A lysine juts from a loop between two strands of the target, an RNA-binding protein from Candidatus Altarchaeales, and the binder, an antibody Fv, meets it with both chains. All the structures and binding effects here are computed, and only experiments could confirm them.

Target sequence: MCESEIYIIHKGTEVMEKFMDEVVFVNVDNDKITFGKMFGEEKDLTGYKIVAIDLLNHRILTEKI

Starting antibody: VH: DVQLVESGGGLVQPGGSLRLSCTVSGISINDYVMTWVRQAPGKGLEYIGYISSGGSTNYADSVKGRFTISKDTSKNTVYLQMNSLRAEDTAVYYCARPGTNFDDDPLWGQGTLVTVSS VL: DIQMTQSPSTLSASVGDRVTITCQSSQNITPFFILSWYQQKPGKAPKLLIYWTRLLESGVPSRFSGSGSGTEFTLTISSLQPDDFATYYCAGTGVDSPLTFGQGTKLEIK

This is the structural model for those sequences.
């Protein structure tokens, strides 16, 4: 399965916080990003942007705007 | 203005315990990941751990099991509880708040010195 | 884990000099490894200069620049000023690599 992990990068301290795993879809609407698992669980990040997608390792990196 | 002020450092014997505080003004600690970093005298920087806005924690292997990060929202304060202290834990301890892509620069406190010695 | 090794450990230079500090990783760094540069003066907290290898932090003078890829990364100061005498650290982090600092480079007045 090409399930993804979602990370938040905390600029200036460079902490990488795992936000969510087993993500199968991502919806982007302006500064709101919605992440969903195969079976129902959804989480949002508002005021964030995607800064990198690691397609090989199935990782999505985000930062607060 | 936003300020981070560390306190609670001092002299403690090996095996002892000490709790550091990071008192934050100008923002809510519940809006940010708060991070502890230390620096031994004459040495480089070392990551300790963080507490997320939601209260989740992460620790470096060197302190896992001995150090605990917590927060008190009513006092807008982050704590670092240090147990089973060793000489190698002697350092200046900094708390830090991350920045953003717009107007918020990363902020670090001035640090508090912990000396672990007999 | 990835180790970060800085060179030189100490660098003596004069105002107006161009200086270059190198940071090497123990393994080839993927494009998603975040490499940052910090400046620290005695008795002060570190100050972020550059993140994502080359992105200059707000308020940092344009004489500072960063570059690199793979295993070798550099911080360059194009014309050294009196305020630039400090210790410089690289720092790297990735999903599989906890935050790791280089050992530091002390930049001293010649």

H: and L: mark the antibody's heavy and light chains, each numbered sequentially; unprefixed residues, such as that lysine, K11, belong to the target. Each mutant is compared with the parent sequence, the best design up to that point.

## Mutant 1: H:T35R

H:T35, in CDR-H1, rests against T13 and V15. What happens with arginine in its place?

Prediction: Affinity falls. The mutant cannot be placed reliably on the target, but a long, charged side chain probably fits poorly against these small, uncharged neighbours.

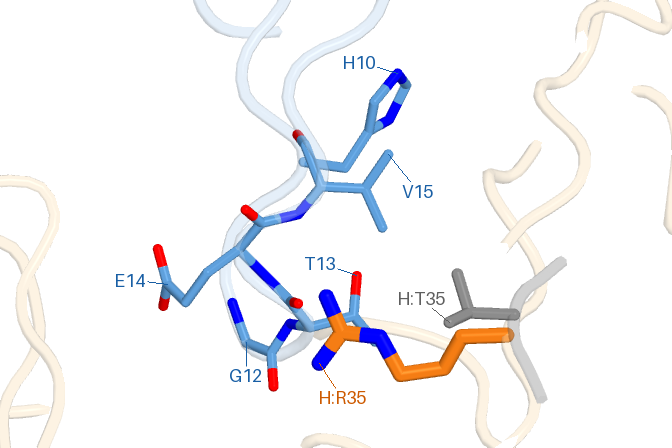
H:T35R laid onto the parent's pose near T13 and V15, with the old side chain gray, the new one orange and target residues blue. Each close-up shows one of several predicted models, with close polar atoms joined by dashes; only those that persist from model to model count as bonds in the text.

## Mutant 2: L:E57K

L:E57, in CDR-L2, forms a salt bridge with K11. What does reversing its charge do?

Prediction: The reversal lowers affinity. The binding geometry is uncertain, though repulsion between the new lysine and K11 is a plausible cause.

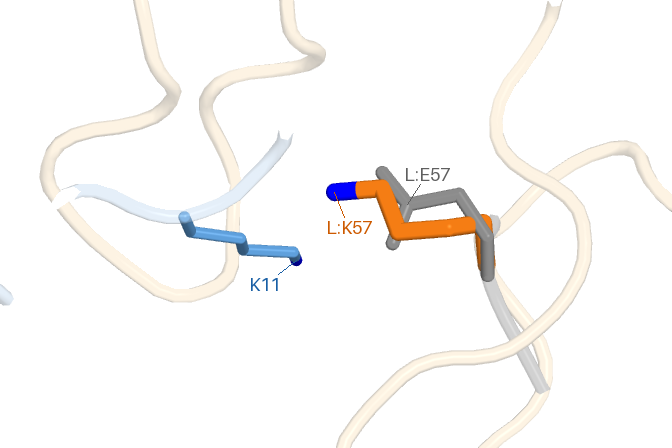
L:E57K beside K11, laid onto the parent's pose.

## Mutant 3: H:T35P, L:S36H, L:G94P

H:T35 touches T13 and V15, L:S36 hydrogen-bonds to E14, and L:G94 grazes M16. How do two prolines and a histidine fare here?

Prediction: Affinity falls, and no dependable structure emerges. The prolines may strain the backbone, or histidine may crowd E14; the effects cannot be separated.

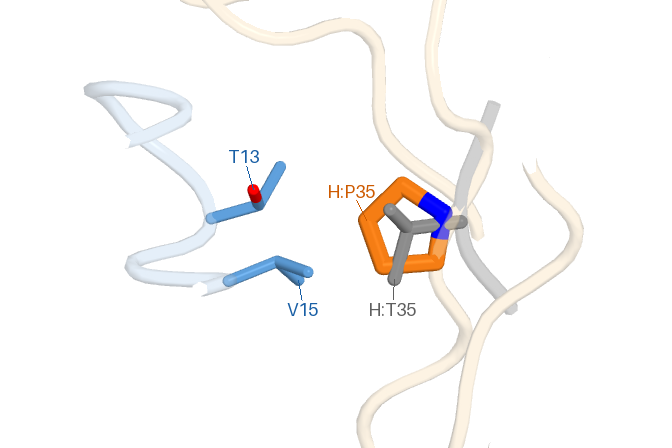
H:T35P with T13 and V15.

## Mutant 4: H:P98G, H:N101L, L:I34F

H:P98 lies against H10, and L:I34 against I9 and M16. H:N101 touches I65 and hydrogen-bonds to E63 and the K64 backbone. What if all three are replaced?

Prediction: Affinity stays about the same. Leucine cannot make those hydrogen bonds, but with the pose unresolved, any compensation is guesswork.

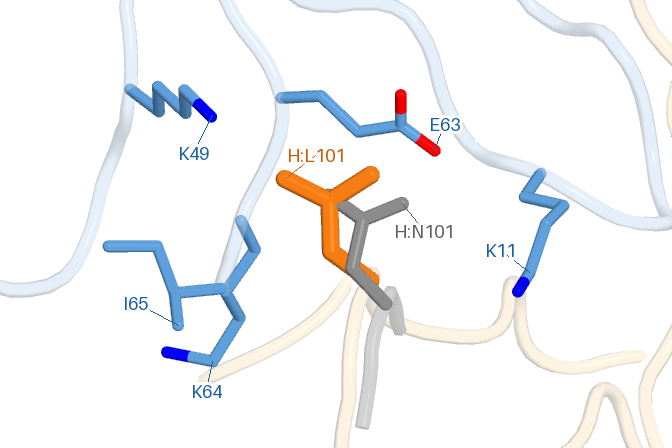
H:N101L among K11, K49, E63, K64 and I65.

## Mutant 5: H:R97G

H:R97, at the base of CDR-H3, only brushes T13. Does removing its side chain matter?

Prediction: There is little change in affinity. That fits a marginal contact, although the mutant's pose is uncertain. The parent sequence is still the starting antibody.

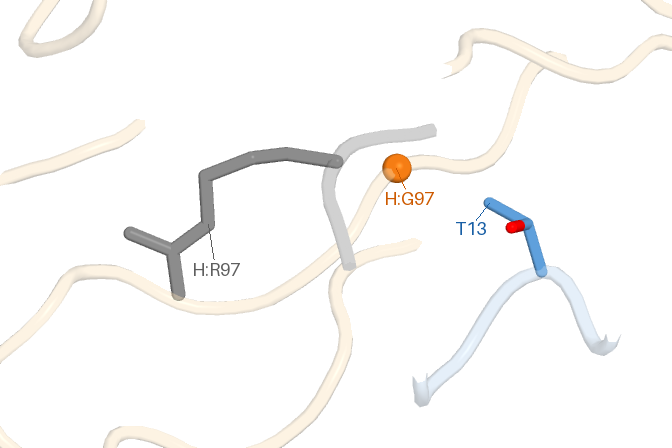
H:R97G next to T13.

## Mutant 6: L:F32L, L:T93P, L:V95P

L:F32 covers A52, I53 and D54. In CDR-L3, L:T93 meets E14 and M16, while L:V95 meets Y7 and R59. What do a leucine and two prolines do?

Prediction: Together they lower affinity. There is no trustworthy pose to inspect, but two more prolines may constrain CDR-L3 too much.

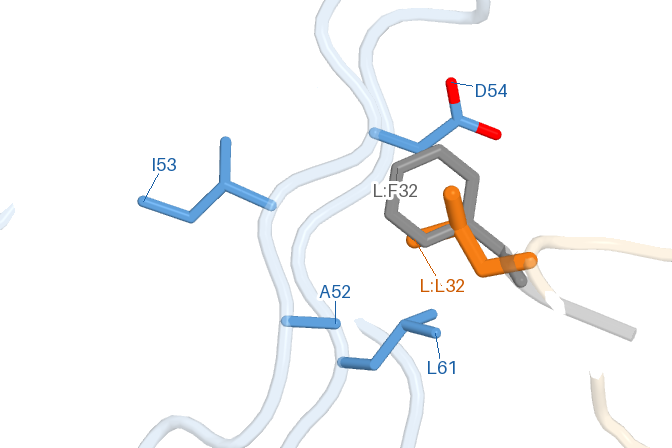
L:F32L with A52, I53, D54 and L61.

## Mutant 7: H:N101D, L:V95P

H:N101, in CDR-H3, contacts E63, K64 and I65, and L:V95 leans on Y7 and R59. How does an aspartate paired with a proline perform?

Prediction: Affinity rises, and both substitutions enter the parent sequence. H:D101 gives up the asparagine's hydrogen bonds and sits near the like-charged E63, but gains a salt bridge with K49. L:P95 adds M16 to valine's contacts. Either substitution, or both, could be responsible.

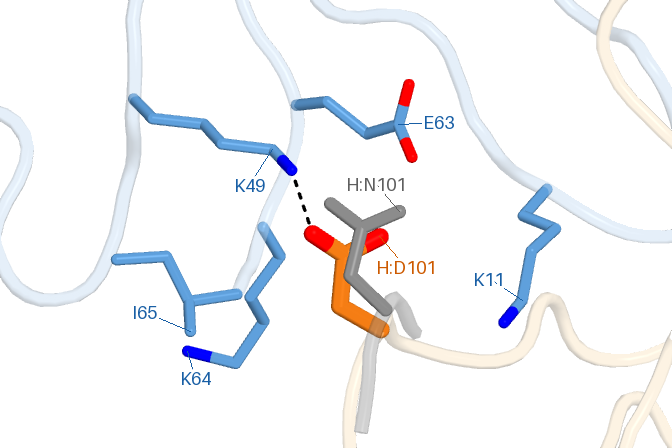
H:N101D among K11, K49, E63, K64 and I65.

## Mutant 8: H:D101N, L:P95F

H:D101 pairs with K49, and L:P95 sits against Y7, M16 and R59. What if asparagine returns alongside a phenylalanine?

Prediction: Affinity holds roughly steady, so the parent stays. H:N101 hydrogen-bonds to K11, and L:F95 keeps proline's contacts while reaching L61. These gains may offset the lost salt bridge.

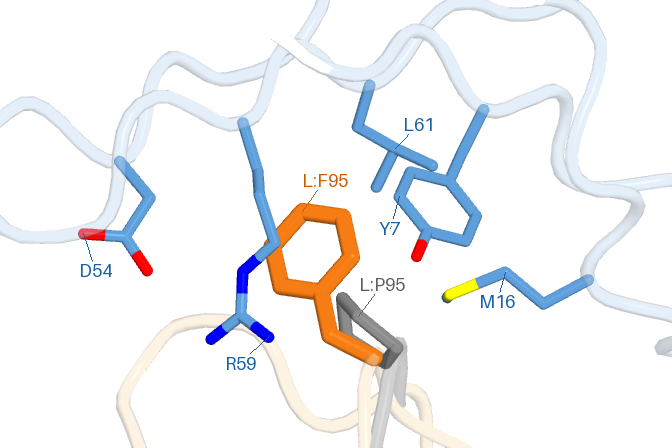
L:P95F with Y7, M16, D54, R59 and L61.

## Mutant 9: L:F32L

In the current parent, L:F32 of CDR-L1 touches just D54. What does leucine do by itself?

Prediction: It raises affinity and is carried forward. L:L32 reaches A52, D54, R59 and L61, suggesting that a flexible, branched side chain fits this surface better than a flat ring. H:D101 also gains a salt bridge with K11. L:T93P now looks the likeliest problem in mutant 6, though the background differs.

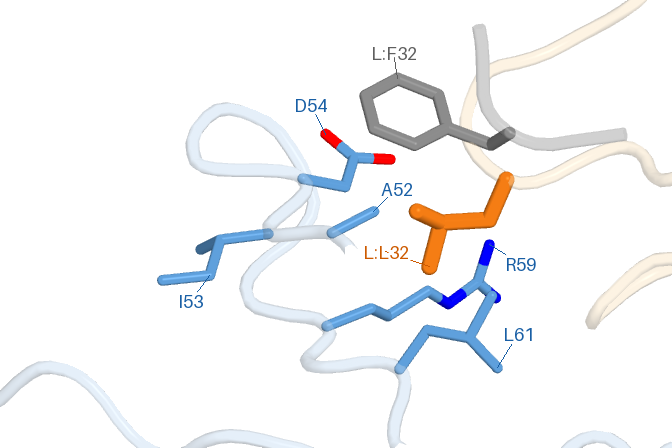
L:F32L with A52, I53, D54, R59 and L61.

## Mutant 10: L:P95D

L:P95 nestles against Y7, M16 and R59. With that arginine nearby, how does aspartate fare?

Prediction: Affinity falls sharply, leaving no reliable pose. Valine, proline and phenylalanine all offer a nonpolar surface here, and burying a charge against Y7 and M16 is probably costly. R59 also already has a partner in L:D96.

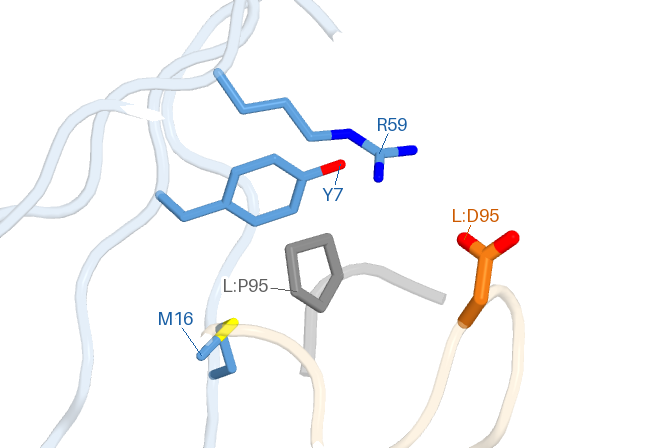
L:P95D laid onto the parent's pose near Y7, M16 and R59.

## Mutant 11: H:V33H

H:V33, in CDR-H1, rests on the target's H10. What comes of a larger, polar histidine?

Prediction: Affinity falls. H:H33 hydrogen-bonds to H10 and E17, so the contacts alone do not explain the loss. Perhaps these bonds fail to repay the cost of stripping water from the polar groups.

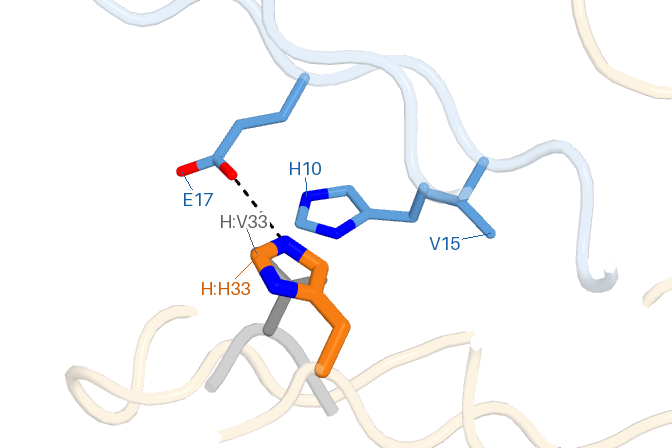
H:V33H with H10, V15 and E17.

## Mutant 12: L:Y51E

The framework residue L:Y51 lies against K11, with E14 and E63 nearby. How does glutamate behave among these mixed charges?

Prediction: Affinity rises, and L:E51 joins the parent sequence. It forms a salt bridge with K11, which apparently outweighs any repulsion from E14 and E63.

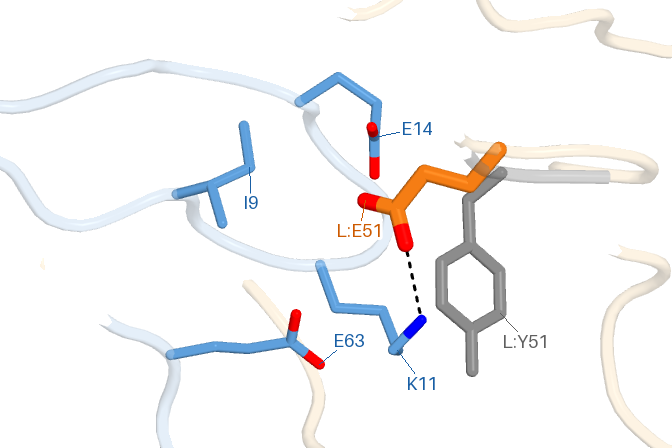
L:Y51E among I9, K11, E14 and E63.

## Mutant 13: L:W52F

L:W52, in CDR-L2, currently touches L61. What is the effect of a smaller aromatic ring?

Prediction: This substitution raises affinity and is kept. L:F52 settles against I9, V51 and E63, so the smaller ring probably fits this largely hydrophobic patch more snugly. The gain comes even though L:S36 loses its hydrogen bond to E14.

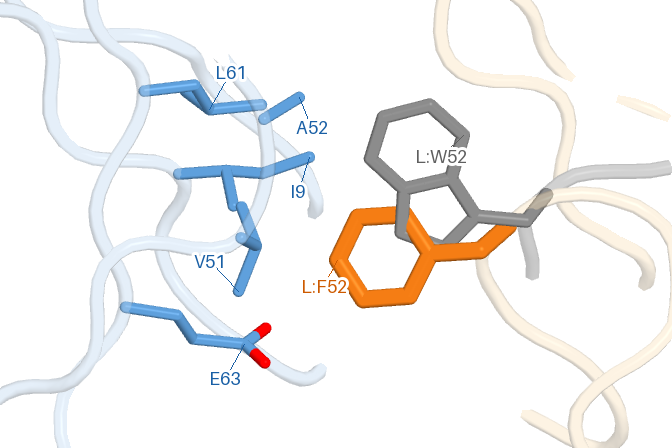
L:W52F with I9, V51, A52, L61 and E63.

## Mutant 14: H:S52P, L:P31G, L:I34V

H:S52 skims E17, L:P31 touches D54, and L:I34 contacts I9 and L61. What happens with proline, glycine and valine, respectively?

Prediction: Affinity rises, and all three pass into the parent. H:P52 and L:G31 make only glancing contact, and L:V34 retains just I9. However, H:Y50 gains a hydrogen bond to the M16 backbone, and the L:L32 backbone gains one to D54. The loops may be seating better, though no single substitution can be credited.

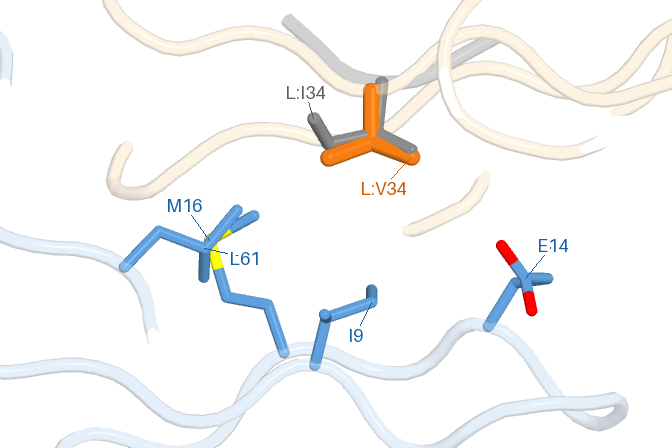
L:I34V with I9, E14, M16 and L61.

## Mutant 15: H:R97G

H:R97 still only grazes T13. How does glycine fare in this changed background?

Prediction: This time affinity falls. H:T100 loses contact with K64 and I65, and H:D101 loses its salt bridge with K11. The arginine may help shape CDR-H3 for contacts that were partly absent when mutant 5 was made, which could explain the different results.

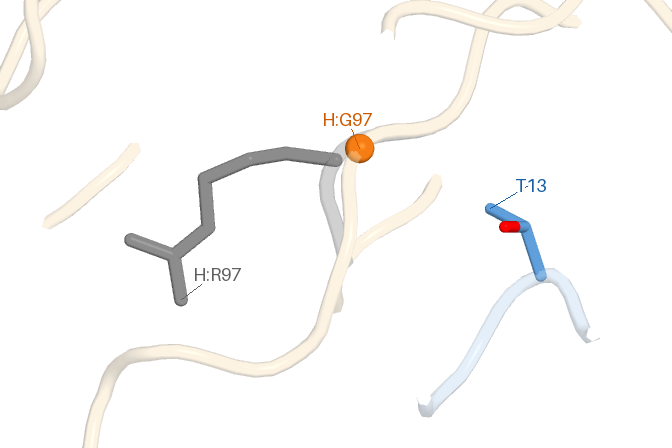
H:R97G beside T13.

## Mutant 16: H:T100W, L:T93R, L:L99R

H:T100 touches K64 and I65, L:T93 touches M16, and L:L99 touches E14. What do three larger side chains do, including an arginine near that glutamate?

Prediction: Affinity falls steeply, and the complex cannot be modelled with confidence. Crowding or buried charge is plausible, but the blame cannot be assigned.

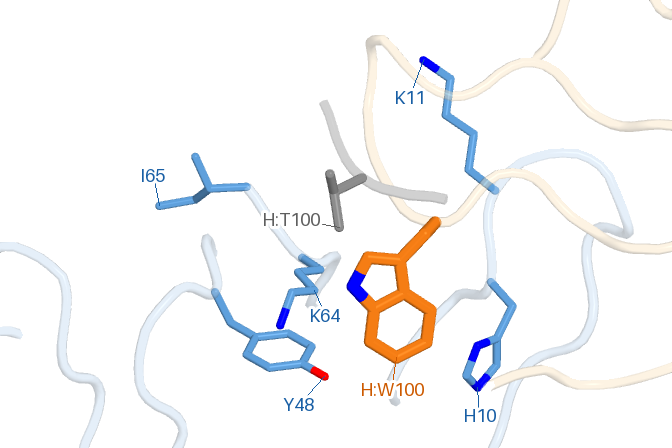
H:T100W with H10, K11, Y48, K64 and I65.

## Mutant 17: L:F52K

L:F52 lies against I9, V51 and the acidic E63. How does lysine compare?

Prediction: There is a large fall in affinity. L:K52 forms a salt bridge with E63 but abandons I9 and V51, and the hydrogen bonds gained in mutant 14 disappear. The ion pair seems a poor trade for hydrophobic packing.

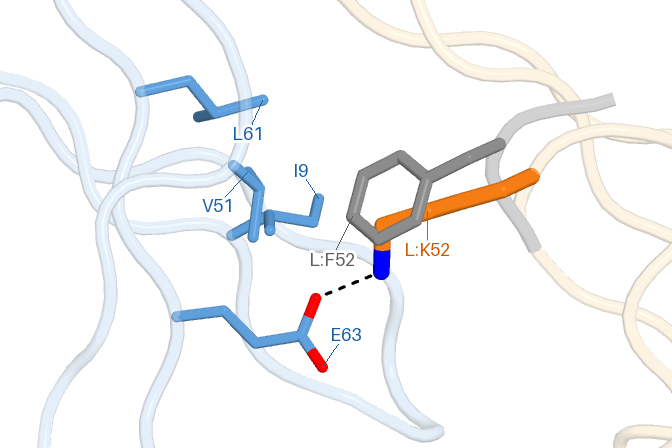
L:F52K with I9, V51, L61 and E63.

## What the target wants

The best design overall is mutant 14, which carries H:S52P, H:N101D, L:P31G, L:F32L, L:I34V, L:Y51E, L:W52F and L:V95P. Its predicted affinity is far above that of the starting antibody, and its interface is modelled with confidence.

Final antibody: VH: DVQLVESGGGLVQPGGSLRLSCTVSGISINDYVMTWVRQAPGKGLEYIGYIPSGGSTNYADSVKGRFTISKDTSKNTVYLQMNSLRAEDTAVYYCARPGTDFDDDPLWGQGTLVTVSS VL: DIQMTQSPSTLSASVGDRVTITCQSSQNITGLFVLSWYQQKPGKAPKLLIEFTRLLESGVPSRFSGSGSGTEFTLTISSLQPDDFATYYCAGTGPDSPLTFGQGTKLEIK

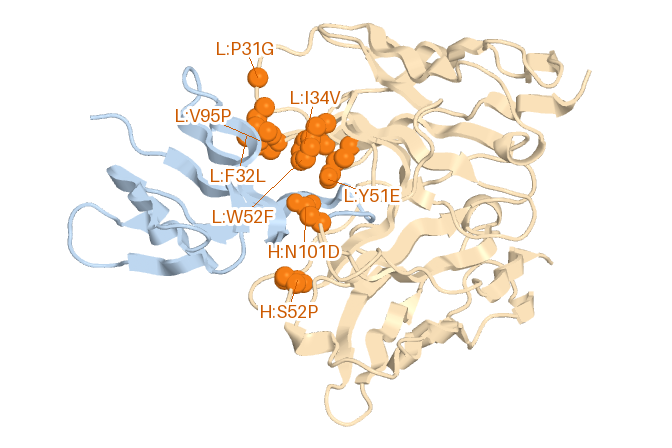
The final complex, with the target pale blue, the binder pale orange and side chains that differ from the start as orange spheres.

The predictions favor acidic side chains around K11, at L:E51, L:E57 and H:D101. The last also reaches K49, although asparagine is tolerated there alongside L:F95. Across the strands they favor nonpolar residues that fit closely: L:L32 by L61, L:F52 on I9 and V51, and proline or perhaps phenylalanine at L:95 against Y7 and M16, with L:D96 pairing with R59.

The best model keeps compact side chains at H:V33 and H:T35, facing H10, T13 and V15. It also keeps the hydrogen bonds from H:G99, H:Y50 and L:Y38 to the target's backbone and from L:S36 to E14, with H:R97 apparently supporting CDR-H3.

The predictions argue against a positive charge facing K11, bulky polar residues at H:33 or H:35, and charges on the hydrophobic patches under L:52 and L:95, even when an opposite charge lies within reach.